# Designing a nanobody against the sulfurtransferase TusA

Target sequence: MSVTPNQTLDARNMSCPMPVLKTKKAMKGMEIGHVLEIIATDPGSMKDMASFCRTTGQELISSEEKSDKTYRFLIKKNK

Starting nanobody, numbered sequentially along the chain: QVQLQESGGGLVQAGGSLRLSCAASGNIDAIFFGGWYRQAPGKERELVAGINIDGSTRYADSVKGRFTISRDNAKNTVYLQMNSLKPEDTAVYYCAVLVVNYRSGDLLTLYWGQGTQVTVSS

The predicted pose of the binder on its target:
Amino acid sequence: MSVTPNQTLDARNMSCPMPVLKTKKAMKGMEIGHVLEIIATDPGSMKDMASFCRTTGQELISSEEKSDKTYRFLIKKNK
Amino acid sequence: QVQLQESGGGLVQAGGSLRLSCAASGNIDAIFFGGWYRQAPGKERELVAGINIDGSTRYADSVKGRFTISRDNAKNTVYLQMNSLKPEDTAVYYCAVLVVNYRSGDLLTLYWGQGTQVTVSS
Repeated sequence: MSVTPNQTLDARNMSCPMPVLKTKKAMKGMEIGHVLEIIATDPGSMKDMASFCRTTGQELISSEEKSDKTYRFLIKKNK
Repeated sequence: QVQLQESGGGLVQAGGSLRLSCAASGNIDAIFFGGWYRQAPGKERELVAGINIDGSTRYADSVKGRFTISRDNAKNTVYLQMNSLKPEDTAVYYCAVLVVNYRSGDLLTLYWGQGTQVTVSS
């Protein structure tokens, strides 16, 4: 099933905690039910985004390491 | 609000050790992330070590095996144990803490310390 994001955040070339902080800021302006796509390069982002979703109550739809060493996340705003 | 108290910096001879502390006080439900950054004269600020709420850690390649980050959740404090110090570790070290506050409109807020000087002499 293909999920089309409502918004994309470019968090490449950032180290922790900046991808999470920018994700939080982007989601604050989004409608409930919308999906944010995040592109990051910090390998720690995999655990950080999972922790972010648990901490904030958002839904981690997908989490993927790409062959070019980027990481792609889809997060649905639940609250 | 949240206040950060940094301590533990100073002058040390090469091969020596220092332990930095960053104690957070105020309205804190949890520390999502605690980290230490450093900035040497003429250089950009870089992440030295970080620790996530799930306990996972990360280190700059230049400090792996020598530095250890840890946290004490009861004291809302993040520590950096720096062993086998080298002159190139000389920098101002900054604590950064991403704080969870469920009553805040922002939920997650990043706070920075004022910095502490670490000087490693040869």

All structures and binding effects here were predicted by computation, and none was measured.

## Step 1: L98Y

The binder's Leu98, in CDR3, lay in light contact with the target's Pro17, Val20 and Leu21. For the L98Y variant, binding was predicted to be much weaker than for the starting design, which remained the incumbent, or best design so far. No reliable binding arrangement emerged, perhaps because a bulky, polar-tipped ring could not fit against this nonpolar patch.

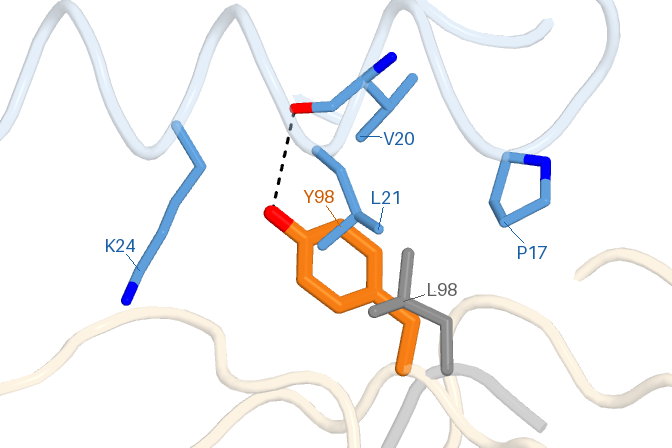
L98Y beside the target's Pro17, Val20, Leu21 and Lys24, with the old side chain gray, the new one orange and target residues blue. These views use one predicted model apiece and draw its polar contacts as dashes; a bond that most other predictions lack is treated as absent in the text.

## Step 2: L107G and L108I

In CDR3, Leu107 rested on the target's Thr56, while Leu108 lay against the target's Lys24 and Phe52 and made a backbone hydrogen bond to that lysine. Together, the substitutions made for a far worse predicted binder and were discarded. The complex could not be modelled with confidence. Glycine may have loosened the loop, or isoleucine's branching may have distorted it.

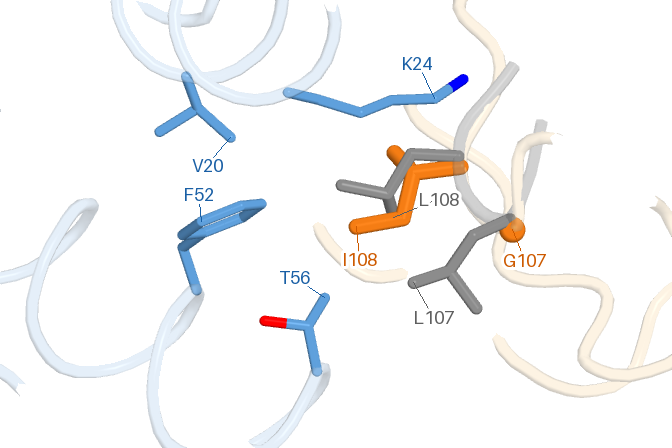
L107G and L108I near the target's Val20, Lys24, Phe52 and Thr56.

## Step 3: F33L

Phe33, in CDR1, covered the target's Cys16 and Pro17. The F33L mutant was expected to bind more tightly and became the incumbent.

Leucine kept those contacts and reached the target's Asp48. In CDR2, Asn52 and Asp54 gained hydrogen bonds to the target's Ser51, and Asp54 formed a salt bridge with the target's Arg54. The binder's Arg58, however, lost the target's Cys16 and Asp42. The benefit may have come from this resettling of CDR2.

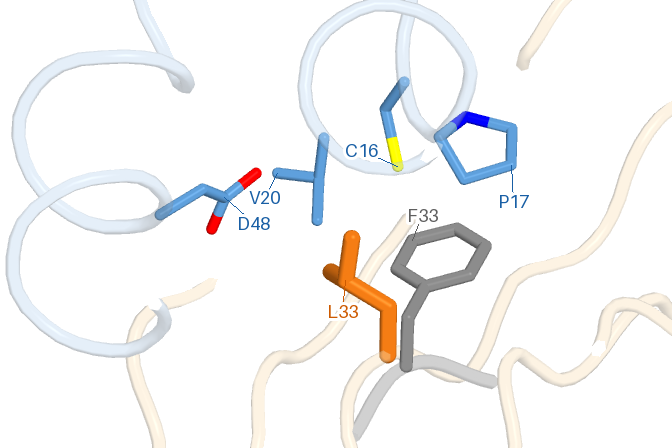
F33L beside the target's Cys16, Pro17, Val20 and Asp48.

## Step 4: L33I

The binder's Leu33 now touched the target's Cys16, Pro17 and Asp48. Carrying L33I, the modelled complex appeared about as stable as the incumbent, so leucine stayed. Isoleucine met the same residues, suggesting that this site accepted either shape of hydrophobic side chain.

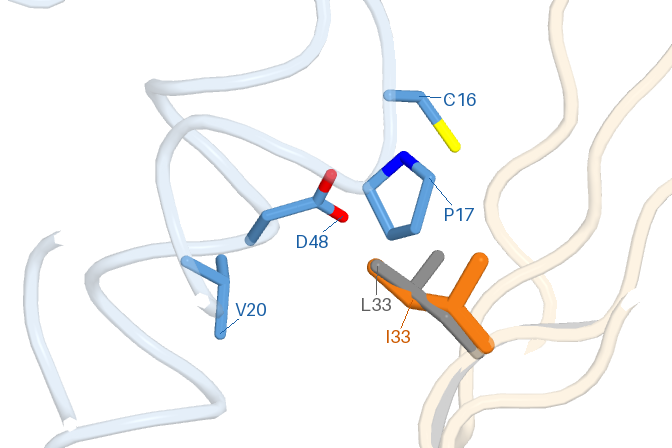
L33I beside the target's Cys16, Pro17, Val20 and Asp48.

## Step 5: N52S

Asn52, in CDR2, hydrogen-bonded to the target's Asp48 and Ser51. Following N52S, the target was predicted to be bound far less well, and asparagine was retained. Serine held only Asp48, and the binder's Asp54 lost its links to the target's Ser51 and Arg54. The longer amide was probably needed to span neighboring turns of the target helix.

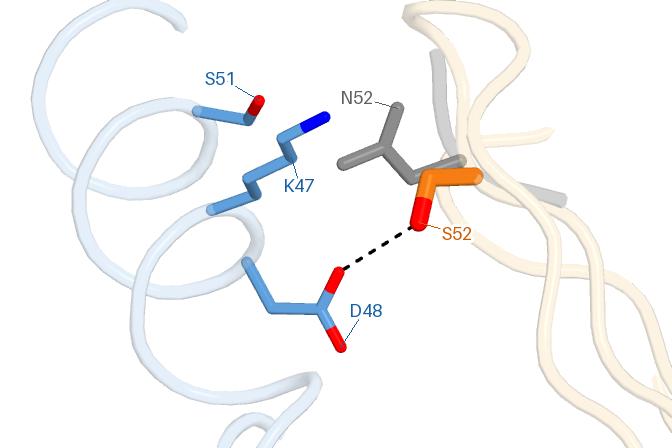
N52S near the target's Lys47, Asp48 and Ser51.

## Step 6: S56D and L108W

Ser56, in CDR2, leaned on the target's Lys47, and Leu108, in CDR3, on the target's Lys24 and Phe52. S56D with L108W was expected to strengthen the complex, and both joined F33L in the incumbent.

Asp56 still touched Lys47, with no salt bridge evident. Trp108 lost the backbone hydrogen bond but extended its packing to the target's Thr56, and the binder's Asp106 gained a salt bridge to the target's Lys24. A broader ring surface or a negative charge near lysine could have helped; neither was tested alone.

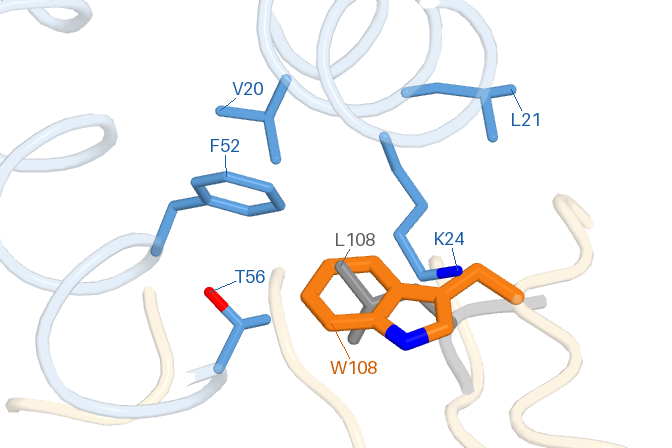
L108W among the target's Val20, Leu21, Lys24, Phe52 and Thr56.

## Step 7: R58T and D106W

Arg58, in CDR2, formed a salt bridge with the target's Asp48. Asp106, in CDR3, held the target's Lys24 through a salt bridge and a backbone hydrogen bond. For the double variant, computed binding was much weaker, and the incumbent stood.

Thr58 only grazed the target's Asp42 and Gly44, while Trp106 kept the backbone bond and met the target's Thr56. Losing charge pairing at both sites was a plausible cause, though the share of each was unresolved.

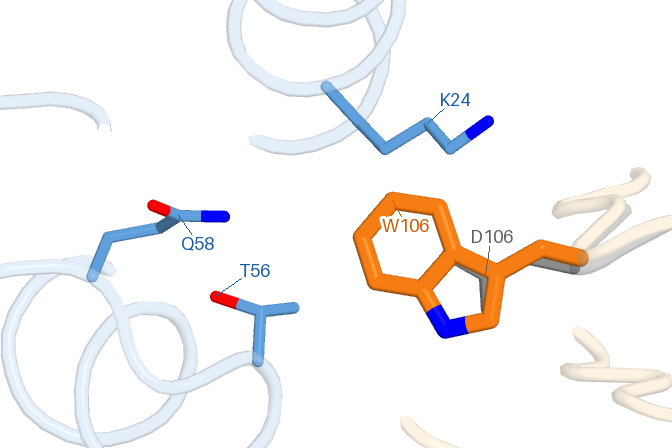
D106W near the target's Lys24, Thr56 and Gln58.

## Step 8: D54Q and D106Y

The binder's Asp54 bonded to the target's Ser51 and Arg54, and its Asp106 to the target's Lys24. These substitutions made for a worse predicted binder and were dropped.

Gln54 lay against Ser51 and replaced the salt bridge to Arg54 with a hydrogen bond, while Tyr106 kept only the backbone bond. The binder's Asn52 also lost the target's Ser51, so a disturbed CDR2 may have contributed alongside the lost charges.

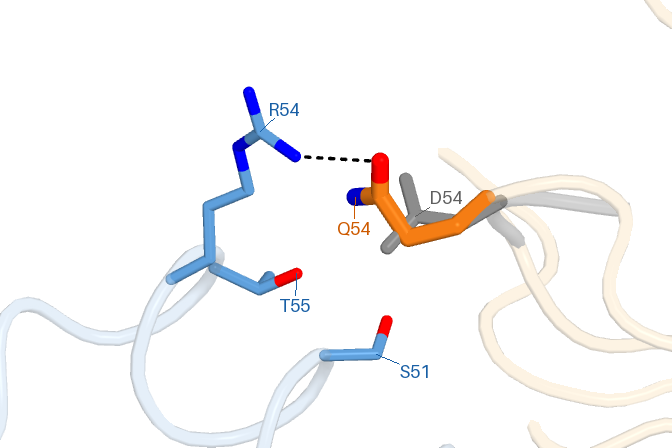
D54Q near the target's Ser51, Arg54 and Thr55.

## Step 9: F32S

Phe32, in CDR1, nestled against the target's Val20, Ser51 and Phe52. The F32S mutant was expected to bind less tightly than the incumbent and was set aside. Serine merely brushed Val20, probably leaving empty a largely hydrophobic space that the ring had filled.

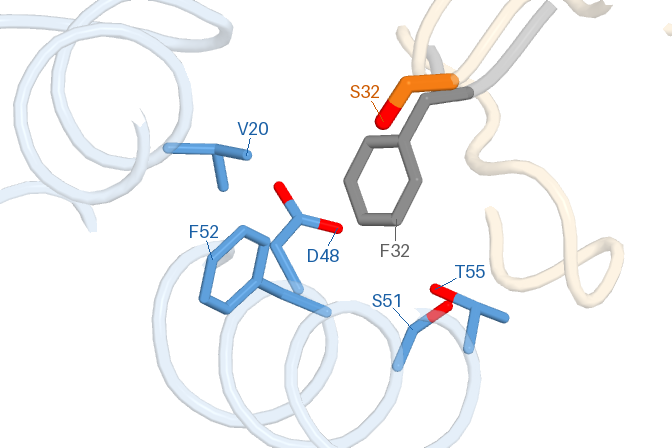
F32S among the target's Val20, Asp48, Ser51, Phe52 and Thr55.

## Step 10: D106Y

This substitution, now made alone, replaced the binder aspartate paired with the target's Lys24. Carrying D106Y, the modelled complex appeared about as stable as the incumbent, which was kept. The backbone hydrogen bond survived, and the salt bridge seemed dispensable. That pointed to D54Q as the likelier cause of the loss in step 8.

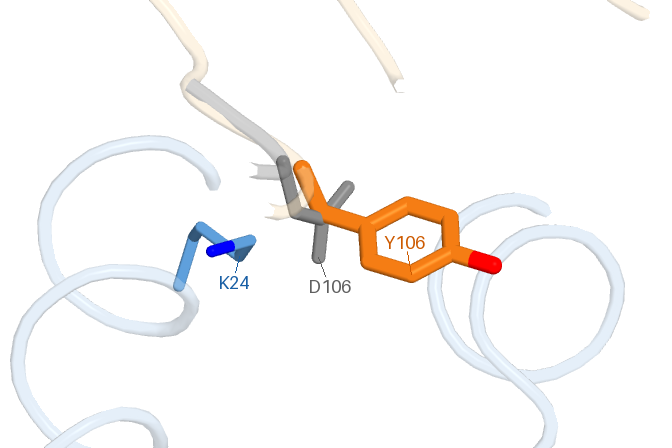
D106Y beside the target's Lys24.

## Step 11: F32Y and L98F

The binder's Phe32 contacted the target's Val20, Ser51 and Phe52, and its Leu98 the target's Leu21. Following both substitutions, the target was predicted to be bound far less well, and neither was adopted.

Tyr32 hydrogen-bonded to the target's Thr55 and the backbone of Ser51 and Phe52, while Phe98 spread over the target's Pro17, Val20 and Leu21. Yet the binder's Asn52 lost its bond to Ser51, and its Asp106 lost the backbone bond to the target's Lys24. The added bulk may have displaced neighboring loops.

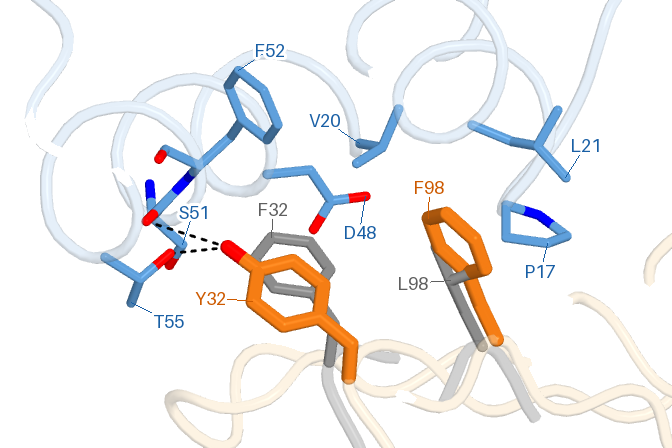
F32Y and L98F among the target's Pro17, Val20, Leu21, Asp48, Ser51, Phe52 and Thr55.

## Step 12: F32L and L33V

In CDR1, Phe32 lay on the target's Val20, Ser51 and Phe52, and Leu33 on the target's Cys16 and Pro17. F32L with L33V was expected to weaken the complex greatly, so the incumbent remained. Leu32 found no lasting contact, and Val33 reached only Pro17. Although hydrophobic, the pair was apparently too small to fill the space.

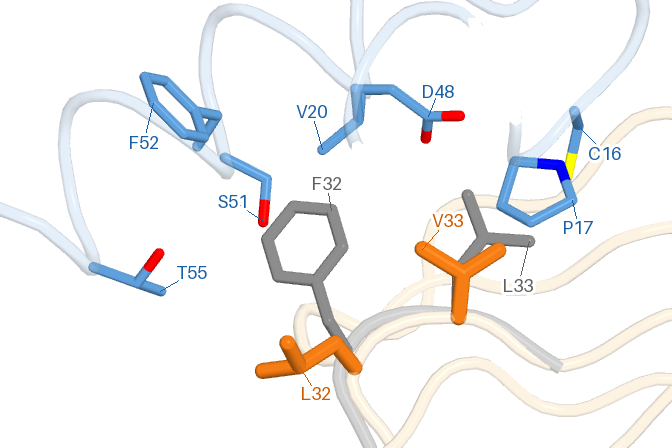
F32L and L33V near the target's Cys16, Pro17, Val20, Asp48, Ser51, Phe52 and Thr55.

## Step 13: L98F and D106T

In CDR3, Leu98 touched the target's Leu21, and Asp106 bonded to the target's Lys24. For this variant, predicted binding was weaker than the incumbent's, and it was not kept.

Phe98 added the target's Val20, but Thr106 scarcely reached Lys24 and lacked the backbone bond. Either could have been responsible, though every variant with a ring at binder position 98 had lost ground.

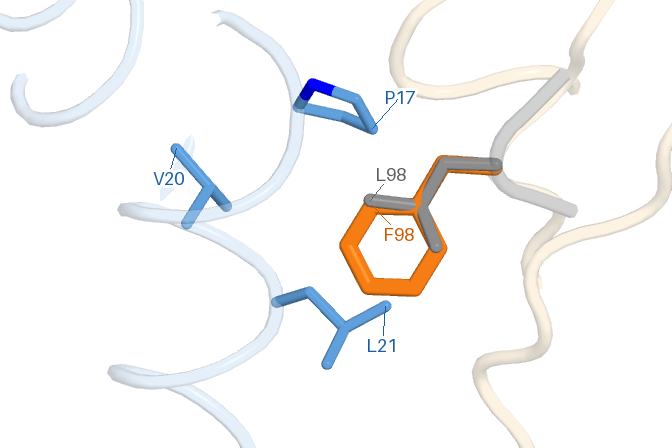
L98F against the target's Pro17, Val20 and Leu21.

## Step 14: N52A and D54L

In CDR2, Asn52 bonded to the target's Asp48 and Ser51, and Asp54 to the target's Ser51 and Arg54. The substitutions made for a far worse predicted binder and were rejected. Ala52 had no persistent contact, and Leu54 simply rested on Ser51. As step 5 also suggested, this polar helix face seemed to need a hydrogen-bonding partner.

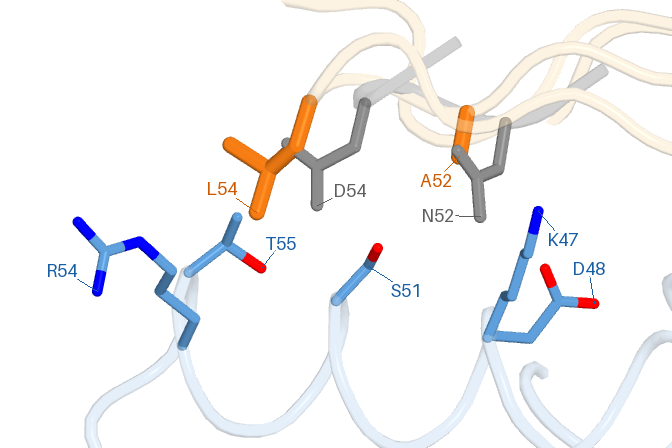
N52A and D54L facing the target's Lys47, Asp48, Ser51, Arg54 and Thr55.

## Step 15: D54G and D106E

The binder's Asp54 and Asp106 formed salt bridges with the target's Arg54 and Lys24, respectively. The double mutant was expected to bind about as well as the incumbent, which stayed.

Gly54 hardly touched the target's Ser51, and Glu106 only packed against Lys24. Neither salt bridge therefore looked essential. Glycine may have suited the CDR2 turn by leaving Asn52 undisturbed.

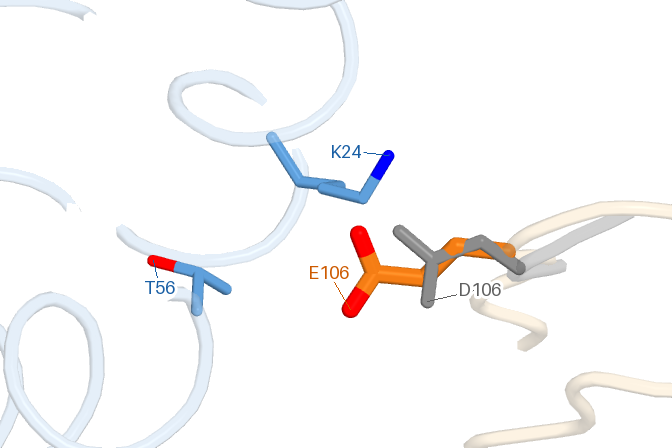
D106E near the target's Lys24 and Thr56.

## Step 16: D54Y and L110T

The binder's Asp54 engaged the target's Ser51 and Arg54, while Leu110, in CDR3, lay on the target's Pro17. Carrying D54Y and L110T, the modelled complex appeared far less stable, and the incumbent held.

Tyr54 lay along Ser51 and Arg54 and hydrogen-bonded to the target's Thr55, but the binder's Asn52 lost the target's Asp48. Thr110 only skimmed the target's Pro17 and Leu21. Crowding in CDR2, lost hydrophobic cover or both could have explained the result.

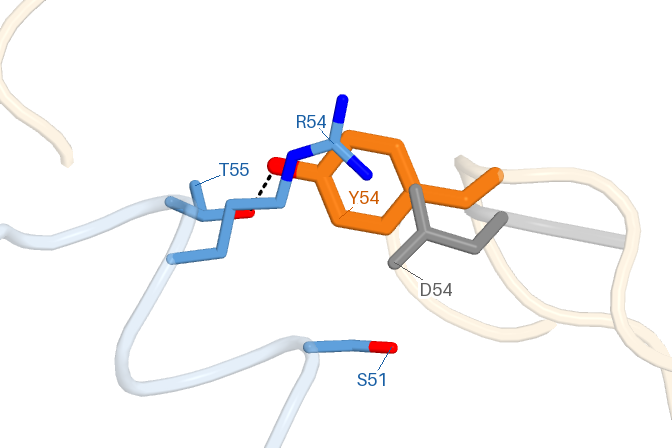
D54Y near the target's Ser51, Arg54 and Thr55.

## Step 17: L33W

The binder's Leu33 sat on the target's Cys16 and Pro17. Following L33W, the target was predicted to be bound better, and this variant became the incumbent.

Tryptophan covered the same residues. The binder's framework residue Tyr37 gained packing on the target's Ser15 and a hydrogen bond to its backbone, while the binder's Arg58 switched its salt bridge from the target's Asp48 to Asp42. The large ring may have seated the nanobody more snugly against this target loop.

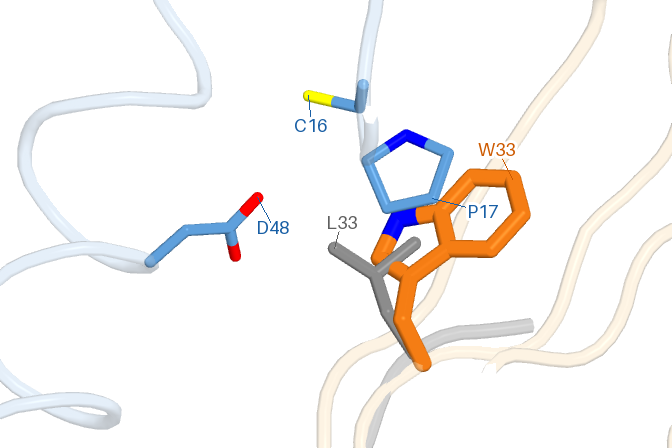
L33W beside the target's Cys16, Pro17 and Asp48.

## Step 18: W33F

The binder's Trp33 covered the target's Cys16 and Pro17. W33F was expected to leave the complex's stability about unchanged, so tryptophan stayed.

Phenylalanine kept that packing, although the binder's Tyr37 and Leu47 lost the target's Ser15, suggesting that those contacts were not decisive. Leucine had outperformed phenylalanine in step 3, so the preference here may have shifted after S56D and L108W. The contacts did not explain why.

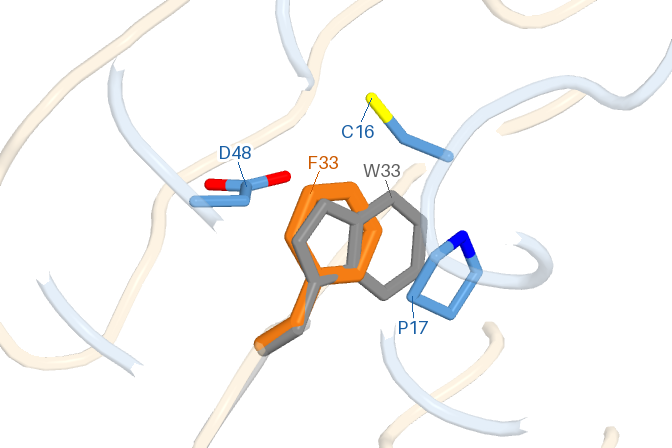
W33F beside the target's Cys16, Pro17 and Asp48.

## What TusA wants from a binder

The best design carried F33W, S56D and L108W. It was predicted to bind far better than the start, with a confidently modelled interface.

Final sequence: QVQLQESGGGLVQAGGSLRLSCAASGNIDAIFWGGWYRQAPGKERELVAGINIDGDTRYADSVKGRFTISRDNAKNTVYLQMNSLKPEDTAVYYCAVLVVNYRSGDLWTLYWGQGTQVTVSS

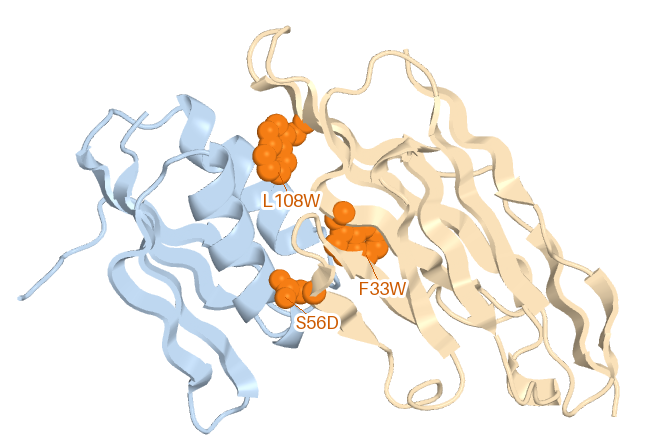
The final complex, with the target pale blue, the binder pale orange and side chains that differ from the start as orange spheres.

The predictions favored well-fitted hydrophobic side chains on the binder: phenylalanine at 32 against the target's Val20 and Phe52, tryptophan or phenylalanine at 33 over the target's Cys16 and Pro17, and leucine at 98 beside the target's Pro17 and Leu21. Trp108, spanning the target's Lys24, Phe52 and Thr56, was favored together with Asp56 near the target's Lys47.

Among the binder's polar residues, the clearest preference was for Asn52, linking the target's Asp48 and Ser51. Arg58, facing the target's Asp42 and Asp48, and Leu110, on its Pro17, seemed worth keeping, though neither was changed alone. Binder position 106 tolerated tyrosine, and glutamate there was tolerated alongside glycine at 54.

The predictions argued against shrinking the binder's Phe32 or Asn52 and against a ring at 98. Less certainly, because they came in paired substitutions, they disfavored larger uncharged residues at 54 and the combination of Gly107 with Ile108. New contacts were of little help where established ones were lost around them.